# A helical minibinder against an Hsp20-family heat shock protein

This site asks a binder to handle mixed chemistry. The target, a heat shock protein of the Hsp20 family from the bacterial candidate phyla, presents helices where nonpolar side chains lie beside charged ones, along with strands and loops. Covering nonpolar surface is generally favorable, but polar groups covered with it lose their water and need new partners.

Target sequence: MQKIIPTSIPEVKSSLEALKNAFTSSLHQLVAKGNELQQVAEHLMSGAVARDFPRCDMVEGSGELFVLFELPGLAREDFQLEIGGGLLTVRGEKKSRLQGRGAVIHLGECLYGAFERTVSLPVRVAEDKAAAEFTAGVLIVTLPKAEAGDRPRHPIPIR

Starting minibinder, 88 residues: SPEERRERDIAEIRRRQREYDEIAERAEEEGSLQGLLSVGENFLSELAQFTDSVPVETLIQFGENSIDRLLRRVDRVEEARRRRRRRQ

Co-folded model of the target and the binder:
Amino acid sequence: MQKIIPTSIPEVKSSLEALKNAFTSSLHQLVAKGNELQQVAEHLMSGAVARDFPRCDMVEGSGELFVLFELPGLAREDFQLEIGGGLLTVRGEKKSRLQGRGAVIHLGECLYGAFERTVSLPVRVAEDKAAAEFTAGVLIVTLPKAEAGDRPRHPIPIR
Amino acid sequence: SPEERRERDIAEIRRRQREYDEIAERAEEEGSLQGLLSVGENFLSELAQFTDSVPVETLIQFGENSIDRLLRRVDRVEEARRRRRRRQ
Repeated sequence: MQKIIPTSIPEVKSSLEALKNAFTSSLHQLVAKGNELQQVAEHLMSGAVARDFPRCDMVEGSGELFVLFELPGLAREDFQLEIGGGLLTVRGEKKSRLQGRGAVIHLGECLYGAFERTVSLPVRVAEDKAAAEFTAGVLIVTLPKAEAGDRPRHPIPIR
Repeated sequence: SPEERRERDIAEIRRRQREYDEIAERAEEEGSLQGLLSVGENFLSELAQFTDSVPVETLIQFGENSIDRLLRRVDRVEEARRRRRRRQ
């Protein structure tokens, strides 16, 4: 709020120009800020390897390797799981269930979009005997250990 | 739908623009510079309410056009004041 009321032609013109510039600058800054957030979100949600989605745990037992992926909000049809050459890959797309429902975003921390994560297996496994189960948004892959050499790629059935 | 909301909000902005243009016309006729400045301040403040539904570039266009019209009204007040001084 102005404390001094402009009374002259030059003062009023200057005030109107300042108002126009402040308004335009504020709106351009809002667009730039939104674009930066969108670019960061798209980078995080892209299928690039090394992103932290899906989150992954890997645990080695005496005869088996267990790999856990957190896939909250996904159905089995939303992702694919492959193993080959000592690499385990999960890929798919997570869509927001709020997409198209609102125009104002007050908080956006969830990860969405296409994803692809590949992890290197620390031990040799029998890739043709891999099994997976998906329950309550958690994918658990069980990989029996092997002592013999490389295998062809195998699709993993998901129960 | 978001498109329907956008269209409704743009129509509302145009309605408010017409109302403020009428206020500005009366302020110009009275030679009220504070009235013209107040119109600009109030209209642009109301445009900010639509950032969630109307594209920002569209809001900028409405705002800049309104201020440019107000600047022309200020010019006309100046010219009218100069003509009155010459006749007196």

All structures and effects described here come from computational prediction rather than measurement, and real binding may differ. Each variant is made from the parent sequence, meaning the best design so far, and compared with it. Changes are always in the binder, and target residues are marked as such.

## Helix 3 and the target's helical face

Provided Gly63→Met + Glu64→Trp are present, the binder's hold on the target is predicted to loosen. In helix 3 of the parent, Gly63 only grazes target Phe23, while Glu64 lies against target Lys20 and hydrogen-bonds to target Thr24. The variant cannot be placed on the target with confidence, so its contacts are unknown. Added bulk or the loss of the carboxylate could be responsible, and neither change is kept.

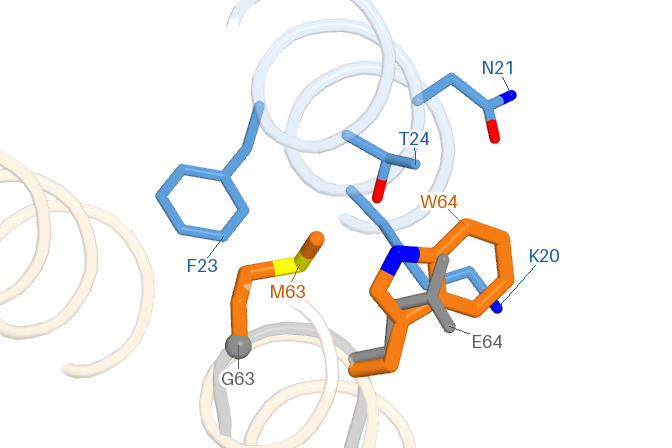
Gly63→Met + Glu64→Trp laid onto the earlier pose near target Lys20, Phe23 and Thr24, with old side chains gray, new ones orange and target residues blue. In every panel, a dashed line is a polar contact in that particular model; the discussion ignores those that don't recur across predictions.

Relative to the parent sequence, Leu70→Trp + Asp75→Ser weakens the modelled association. Further along helix 3, Leu70 rests on target Leu16 and Asp75 forms a salt bridge with target Lys13. Again there is no reliable pose. Tryptophan may be too large and serine cannot supply the charge, but the two effects are not separated. The starting design remains the parent.

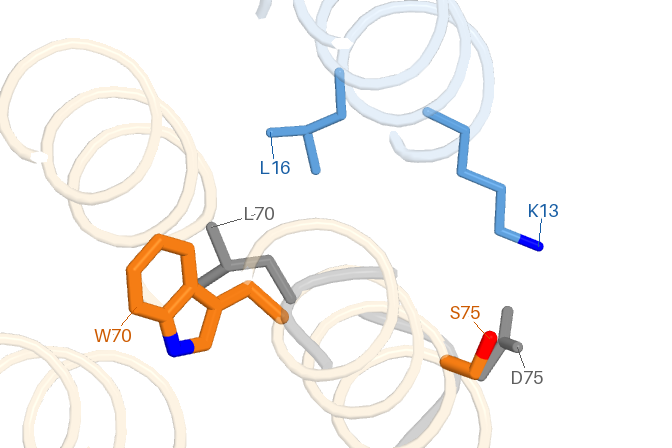
Leu70→Trp + Asp75→Ser laid onto the earlier pose, beside target Lys13 and Leu16.

## Helices 1 and 2 and the surfaces opposite them

In silico, Glu19→Trp + Gly40→Ala should raise affinity greatly. Glu19 in helix 1 has no steady partner, whereas tryptophan lies against target Pro122, Val123 and Arg124 and hydrogen-bonds to the backbone of target Leu121 and Pro122. Ala40 in helix 2, like the glycine, hardly reaches the target. Binder Ile23 gains contact with target Gly86, Leu87 and Ser120, while binder Leu70 leaves target Leu16. An indole offers both a broad face and a hydrogen-bond donor, which plausibly suits this loop. Both changes enter the parent sequence.

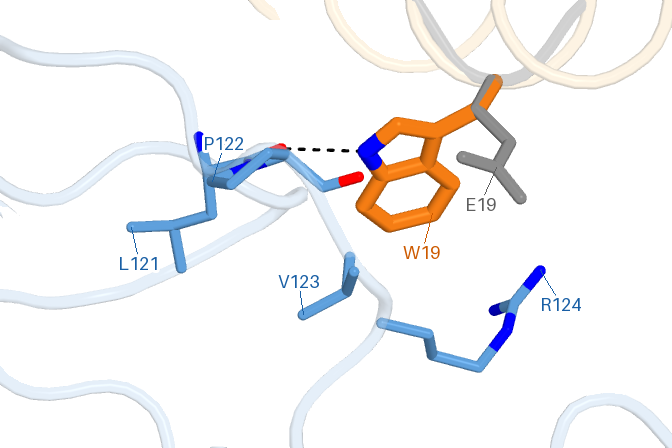
Glu19→Trp beside target Leu121, Pro122, Val123 and Arg124, with the old binder laid onto the new pose.

A helix 1 change, Trp19→Gln, greatly weakens predicted binding. Glutamine keeps none of the tryptophan's loop contacts. Binder Glu22 also loses its salt bridge with target Arg124, and binder Ile23 and Arg26 come away from target Gly86 and Gly85, although binder Leu70 returns to target Leu16. Because Ala40 is still present, this variant isolates the importance of Trp19, which seems to anchor the surrounding helix. The tryptophan stays.

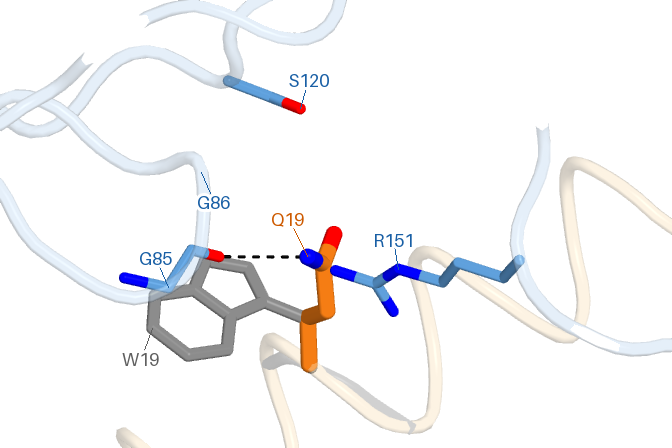
Trp19→Gln with target Gly85, Gly86, Ser120 and Arg151, the old binder laid onto the new pose.

With Leu47→Met in place, the binder's hold is expected to stay about the same. Either side chain at this helix 2 position sits against target Phe23, so the ring appears to accept a branched or a linear nonpolar partner of similar size. The parent keeps leucine.

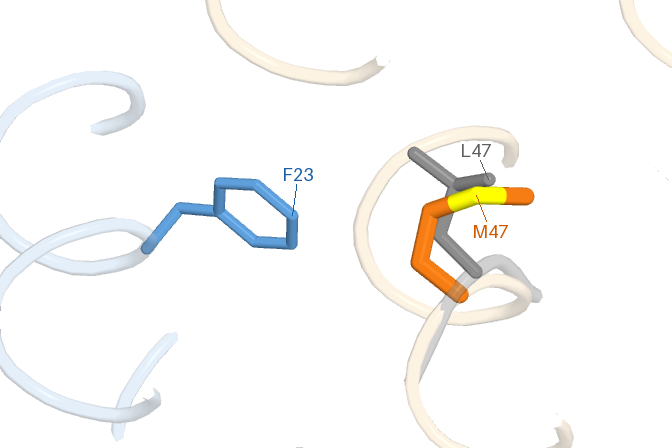
Leu47→Met beside target Phe23.

Compared with the parent sequence, Arg26→Asn strengthens the predicted association. Arginine in helix 1 simply leans on target Gly85, while asparagine keeps that contact and adds a hydrogen bond to its backbone. Glycine leaves its main chain accessible, and a short amide probably meets it more readily than a long, flexible cation does. Asn26 is carried forward.

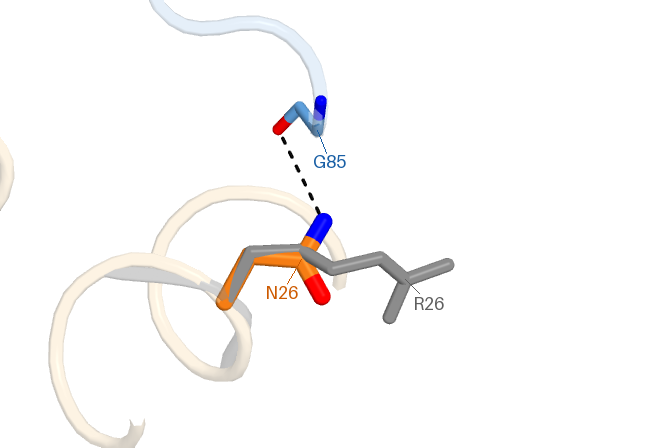
Arg26→Asn beside target Gly85.

By computation, Arg16→Lys + Ala48→Leu should raise affinity. Arg16 in helix 1 has no lasting contact, but lysine hydrogen-bonds to the backbone of target Pro122, a bond that binder Trp19 gives up. In helix 2, Ala48 only skims target Phe23, Leu37, Val40 and Leu44, whereas leucine settles against target Phe23, Leu27, Val40 and Ala41. Better filling of this nonpolar hollow is a plausible explanation, though neither change is tested alone. Both join the parent sequence.

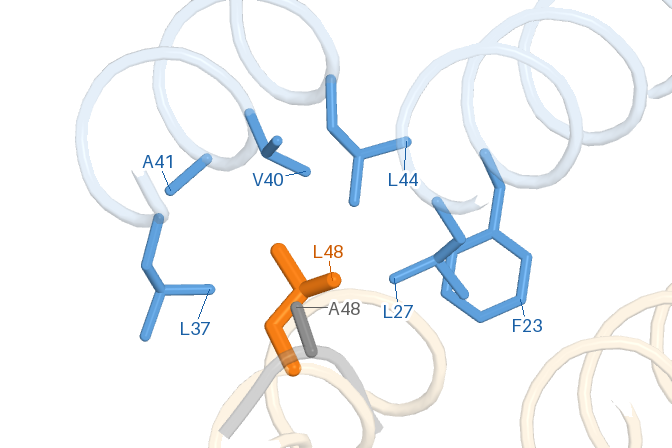
Ala48→Leu among target Phe23, Leu27, Leu37, Val40, Ala41 and Leu44.

A pair spanning helices 1 and 2, Asn26→Arg + Ser38→Ala, sharply weakens modelled binding. Restoring arginine removes the hydrogen bond to target Gly85. Ser38 lies on target Val119 and bonds to both the backbone and side chain of target Ser120, in a strand. Alanine still touches the strand but retains only the bond made by its own backbone. The loss exceeds the earlier gain from Asn26, suggesting that the serine hydroxyl matters too. The pair is discarded.

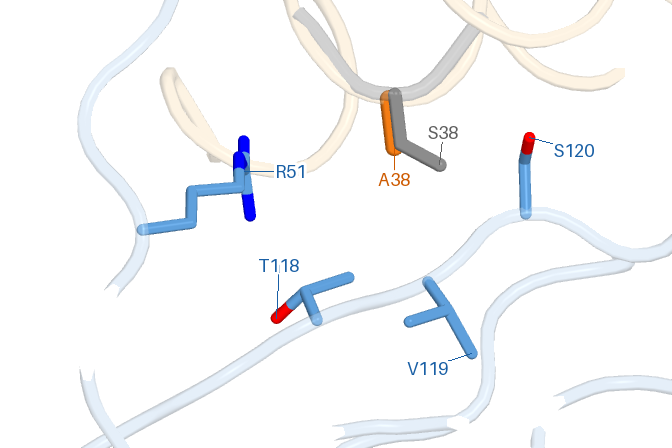
Ser38→Ala with target Arg51, Thr118, Val119 and Ser120.

## Along helices 3 and 1

Provided Ile60→Val is present, the predicted hold remains much as it is. Isoleucine in helix 3 spans target Thr24, Leu27 and His28, while the shorter valine reaches only Leu27. Contacts elsewhere shift both ways: binder Leu37 and Glu41 meet target Val49, for example, and binder Leu48 leaves target Val40. Gains and losses may offset each other. Ile60 stays.

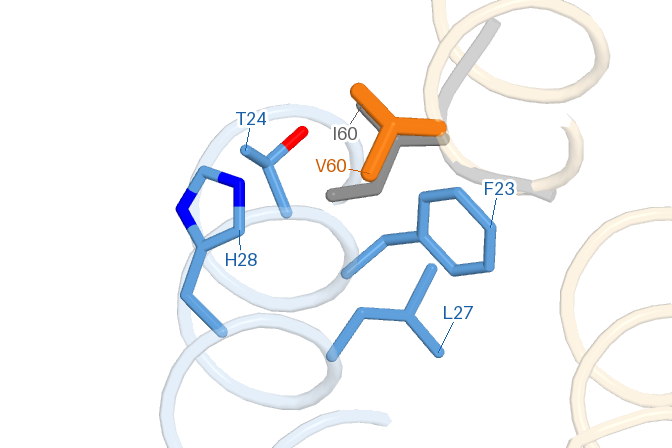
Ile60→Val near target Phe23, Thr24, Leu27 and His28.

Relative to the parent sequence, Pro2→Ala + Ile23→Val does not appreciably alter the computed association. Position 2, at the start of helix 1, has no steady contact in either form. Valine at 23 still covers target Gly86 and Leu87 but no longer Ser120, against which binder Ser38 now nestles. A smaller branched side chain seems adequate here, but neither change is adopted.

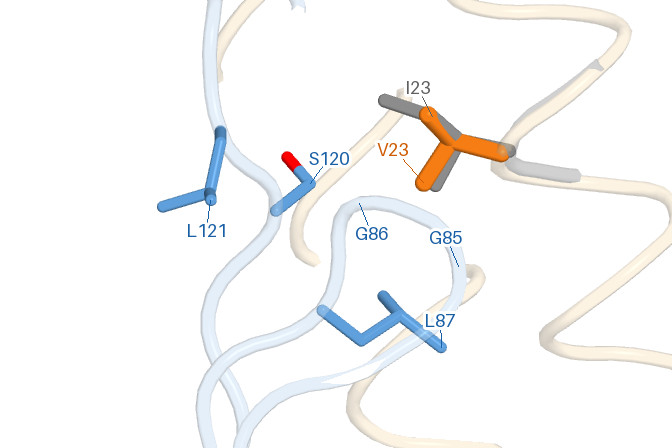
Ile23→Val near target Gly86, Leu87 and Ser120.

In silico, Pro2→Ala alone should not alter affinity. Neither residue engages the target. Binder Trp19 regains its bond to target Pro122 and binder Leu37 reaches target Val49, with no evident benefit. Proline is retained.

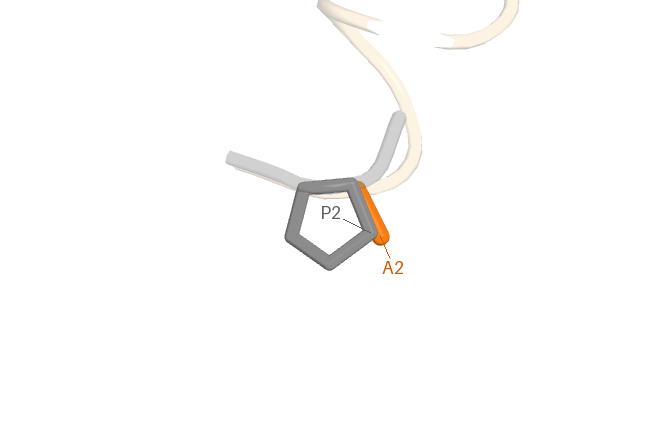
Pro2→Ala, with no target residue close enough to be drawn.

Replacing two acids, Glu30→Ala + Glu64→Gln, leaves predicted binding about as it is. Alanine in helix 1 gives up a salt bridge with target Arg153, which therefore looks dispensable. Glutamine in helix 3 preserves both the contact with target Lys20 and the hydrogen bond to target Thr24, so shape and hydrogen bonding may count for more than charge at position 64. The parent is unchanged.

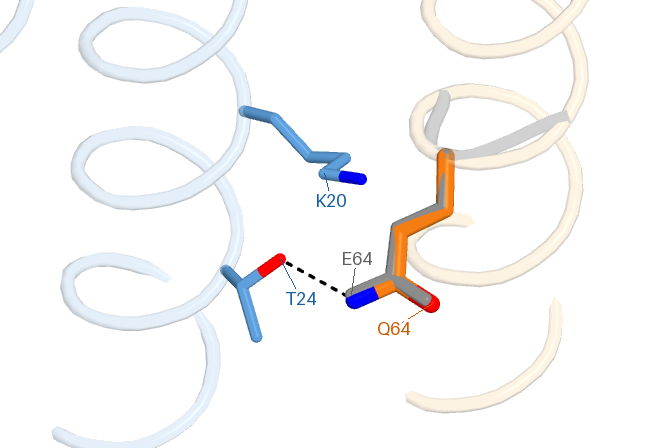
Glu64→Gln beside target Lys20 and Thr24.

## The target's strand and its neighboring helices and loops

With Ser38→Thr + Leu44→Ile present in helix 2, the binder's hold is expected to loosen. Threonine preserves the hydrogen bonds to target Ser120. Isoleucine still meets target Leu19 and Phe23 but loses the target's own Leu44. Binder Leu48 also leaves target Val40 and Ala41, and target Leu19 exchanges binder Glu41 for Ile67. Both new residues branch close to the backbone, which may disturb the fit of this helix, and either could be responsible. Neither is kept.

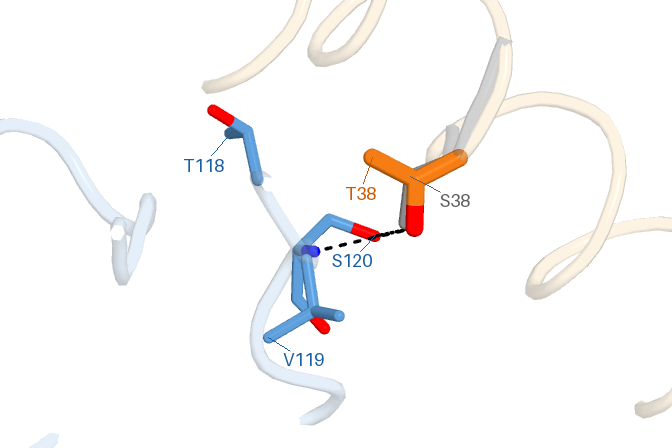
Ser38→Thr beside target Thr118, Val119 and Ser120.

Against the parent sequence, Val39→Gln weakens the modelled association by a large margin. Valine in helix 2 only brushes target Ser120. With glutamine, the backbone at 39 hydrogen-bonds to that serine, but the backbone of binder Ser38 ceases to, and binder Lys16 loses its bond to target Pro122. This may reflect a shift in how the helix sits, though the contacts do not fully explain so large a loss. Val39 stays.

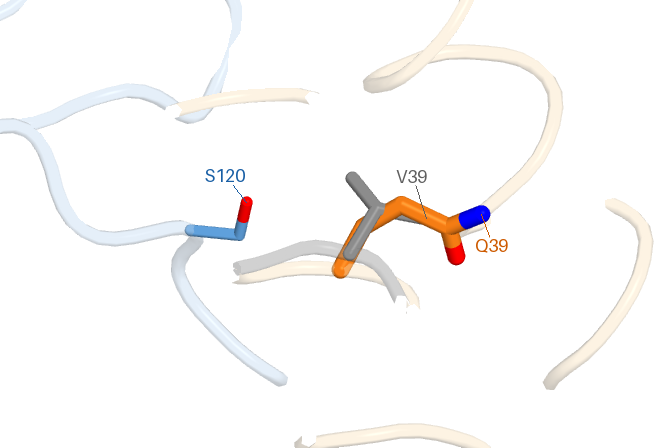
Val39→Gln beside target Ser120.

By prediction, Leu59→Gln + Val74→Ile should leave affinity about the same. Both lie in helix 3. Glutamine rests against target Leu27, which the leucine scarcely reaches, while isoleucine trades target Ile9 for Val12 and keeps target Lys13. These look like roughly even exchanges, and the parent sequence stands.

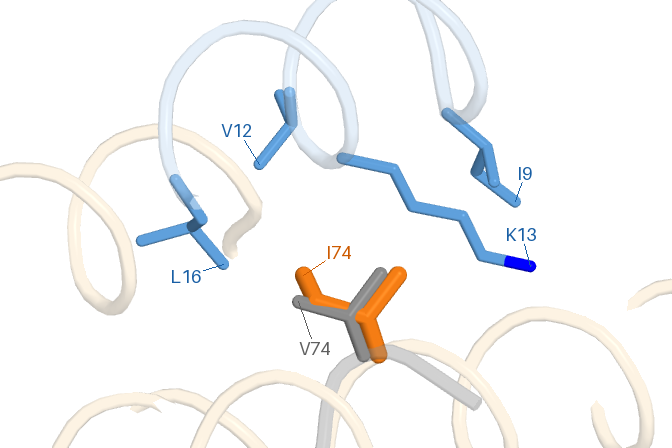
Val74→Ile near target Ile9, Val12, Lys13 and Leu16.

Two polar-to-nonpolar changes, Asn42→Leu + Thr51→Val, weaken computed binding. Asn42 in helix 2 hydrogen-bonds to the backbone and side chain of target Ser120, whereas leucine can only lie against it. In the binder loop that follows, valine meets target Leu30 just as threonine does. The lost hydrogen bonds are the likelier cause, although the pair is not separated. Both changes are dropped.

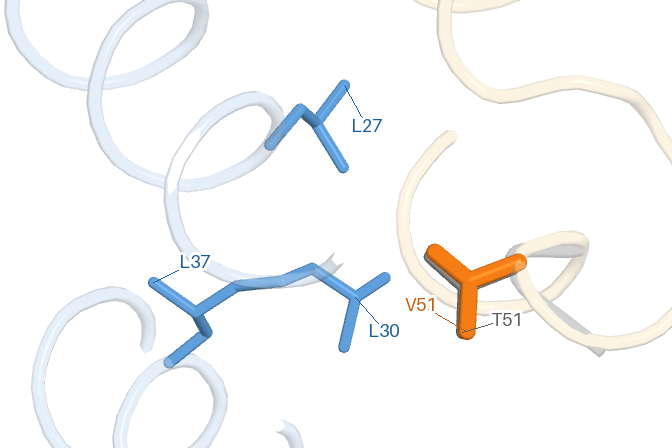
Thr51→Val near target Leu27, Leu30 and Leu37.

Provided Tyr20→Asn + Ile67→Leu are present, the hold is predicted to slacken. Tyr20 in helix 1 lies against target Pro122, and asparagine has no steady contact. Leucine in helix 3 keeps the isoleucine's partners, target Leu16 and Lys20. Among other shifts, binder Lys16 loses its bond to target Pro122 and binder Asn26 sits less closely on target Gly85. Losing a ring against proline may explain the result, but a cost from Leu67 cannot be excluded. Neither change is carried forward.

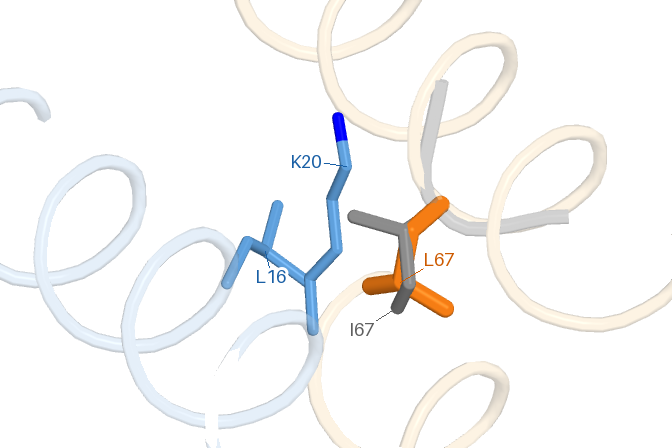
Ile67→Leu beside target Leu16 and Lys20.

Relative to the parent sequence, Glu29→Arg leaves the predicted association essentially unaltered. This helix 1 position has no steady target partner with either charge, which probably explains its tolerance. Glu29 remains.

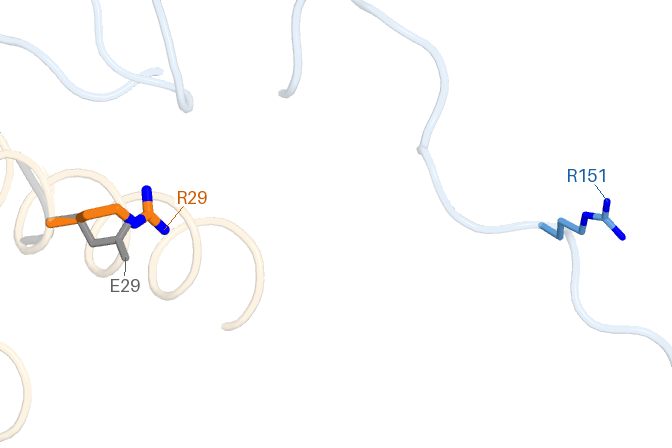
Glu29→Arg with target Arg151.

## The whole interface

The best design carries Arg16→Lys + Glu19→Trp + Arg26→Asn + Gly40→Ala + Ala48→Leu. It has a confidently modelled interface and is predicted to bind far better than the starting design.

Final sequence: SPEERRERDIAEIRRKQRWYDEIAENAEEEGSLQGLLSVAENFLSELLQFTDSVPVETLIQFGENSIDRLLRRVDRVEEARRRRRRRQ

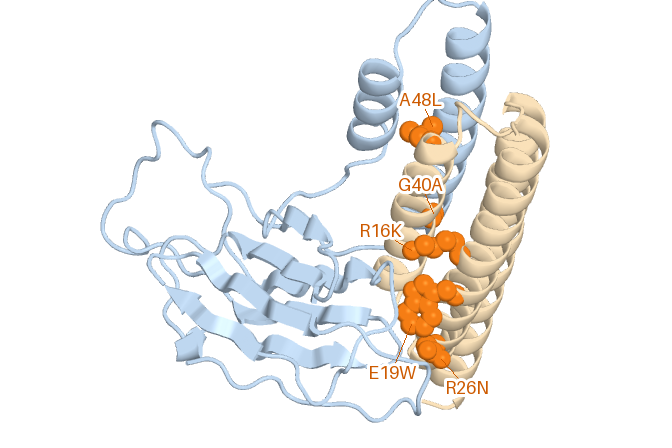
The final complex, with the target pale blue, the binder pale orange and side chains that differ from the start as orange spheres.

The predictions favor a binder that covers the target's nonpolar helices while also engaging its strand and loops. On helix 1, the clearest preferences are tryptophan at 19, against target Pro122 to Arg124, and asparagine at 26, bonded to target Gly85. Lysine at 16 and an aromatic ring at 20 also meet target Pro122, though their support comes only from paired changes.

On helix 2, the favored pattern is small hydrogen-bonding side chains, Ser38 and Asn42, facing target Ser120, with valine at 39. Leucines at 44 and 48 and leucine or methionine at 47 cover the patch around target Phe23. Helix 3 supplies aliphatic side chains along the target's helical face, glutamate or glutamine at 64 for target Thr24, and acids beside target Lys13 and Lys20.

The predictions argue most directly against glutamine at binder position 19 or 39. Less certainly, because the changes come in pairs, they disfavor bulky replacements at 63, 64 and 70, loss of the acid at 75 or the ring at 20, branching near the backbone at 38 and 44, and removal of the polar groups that pair with target Ser120.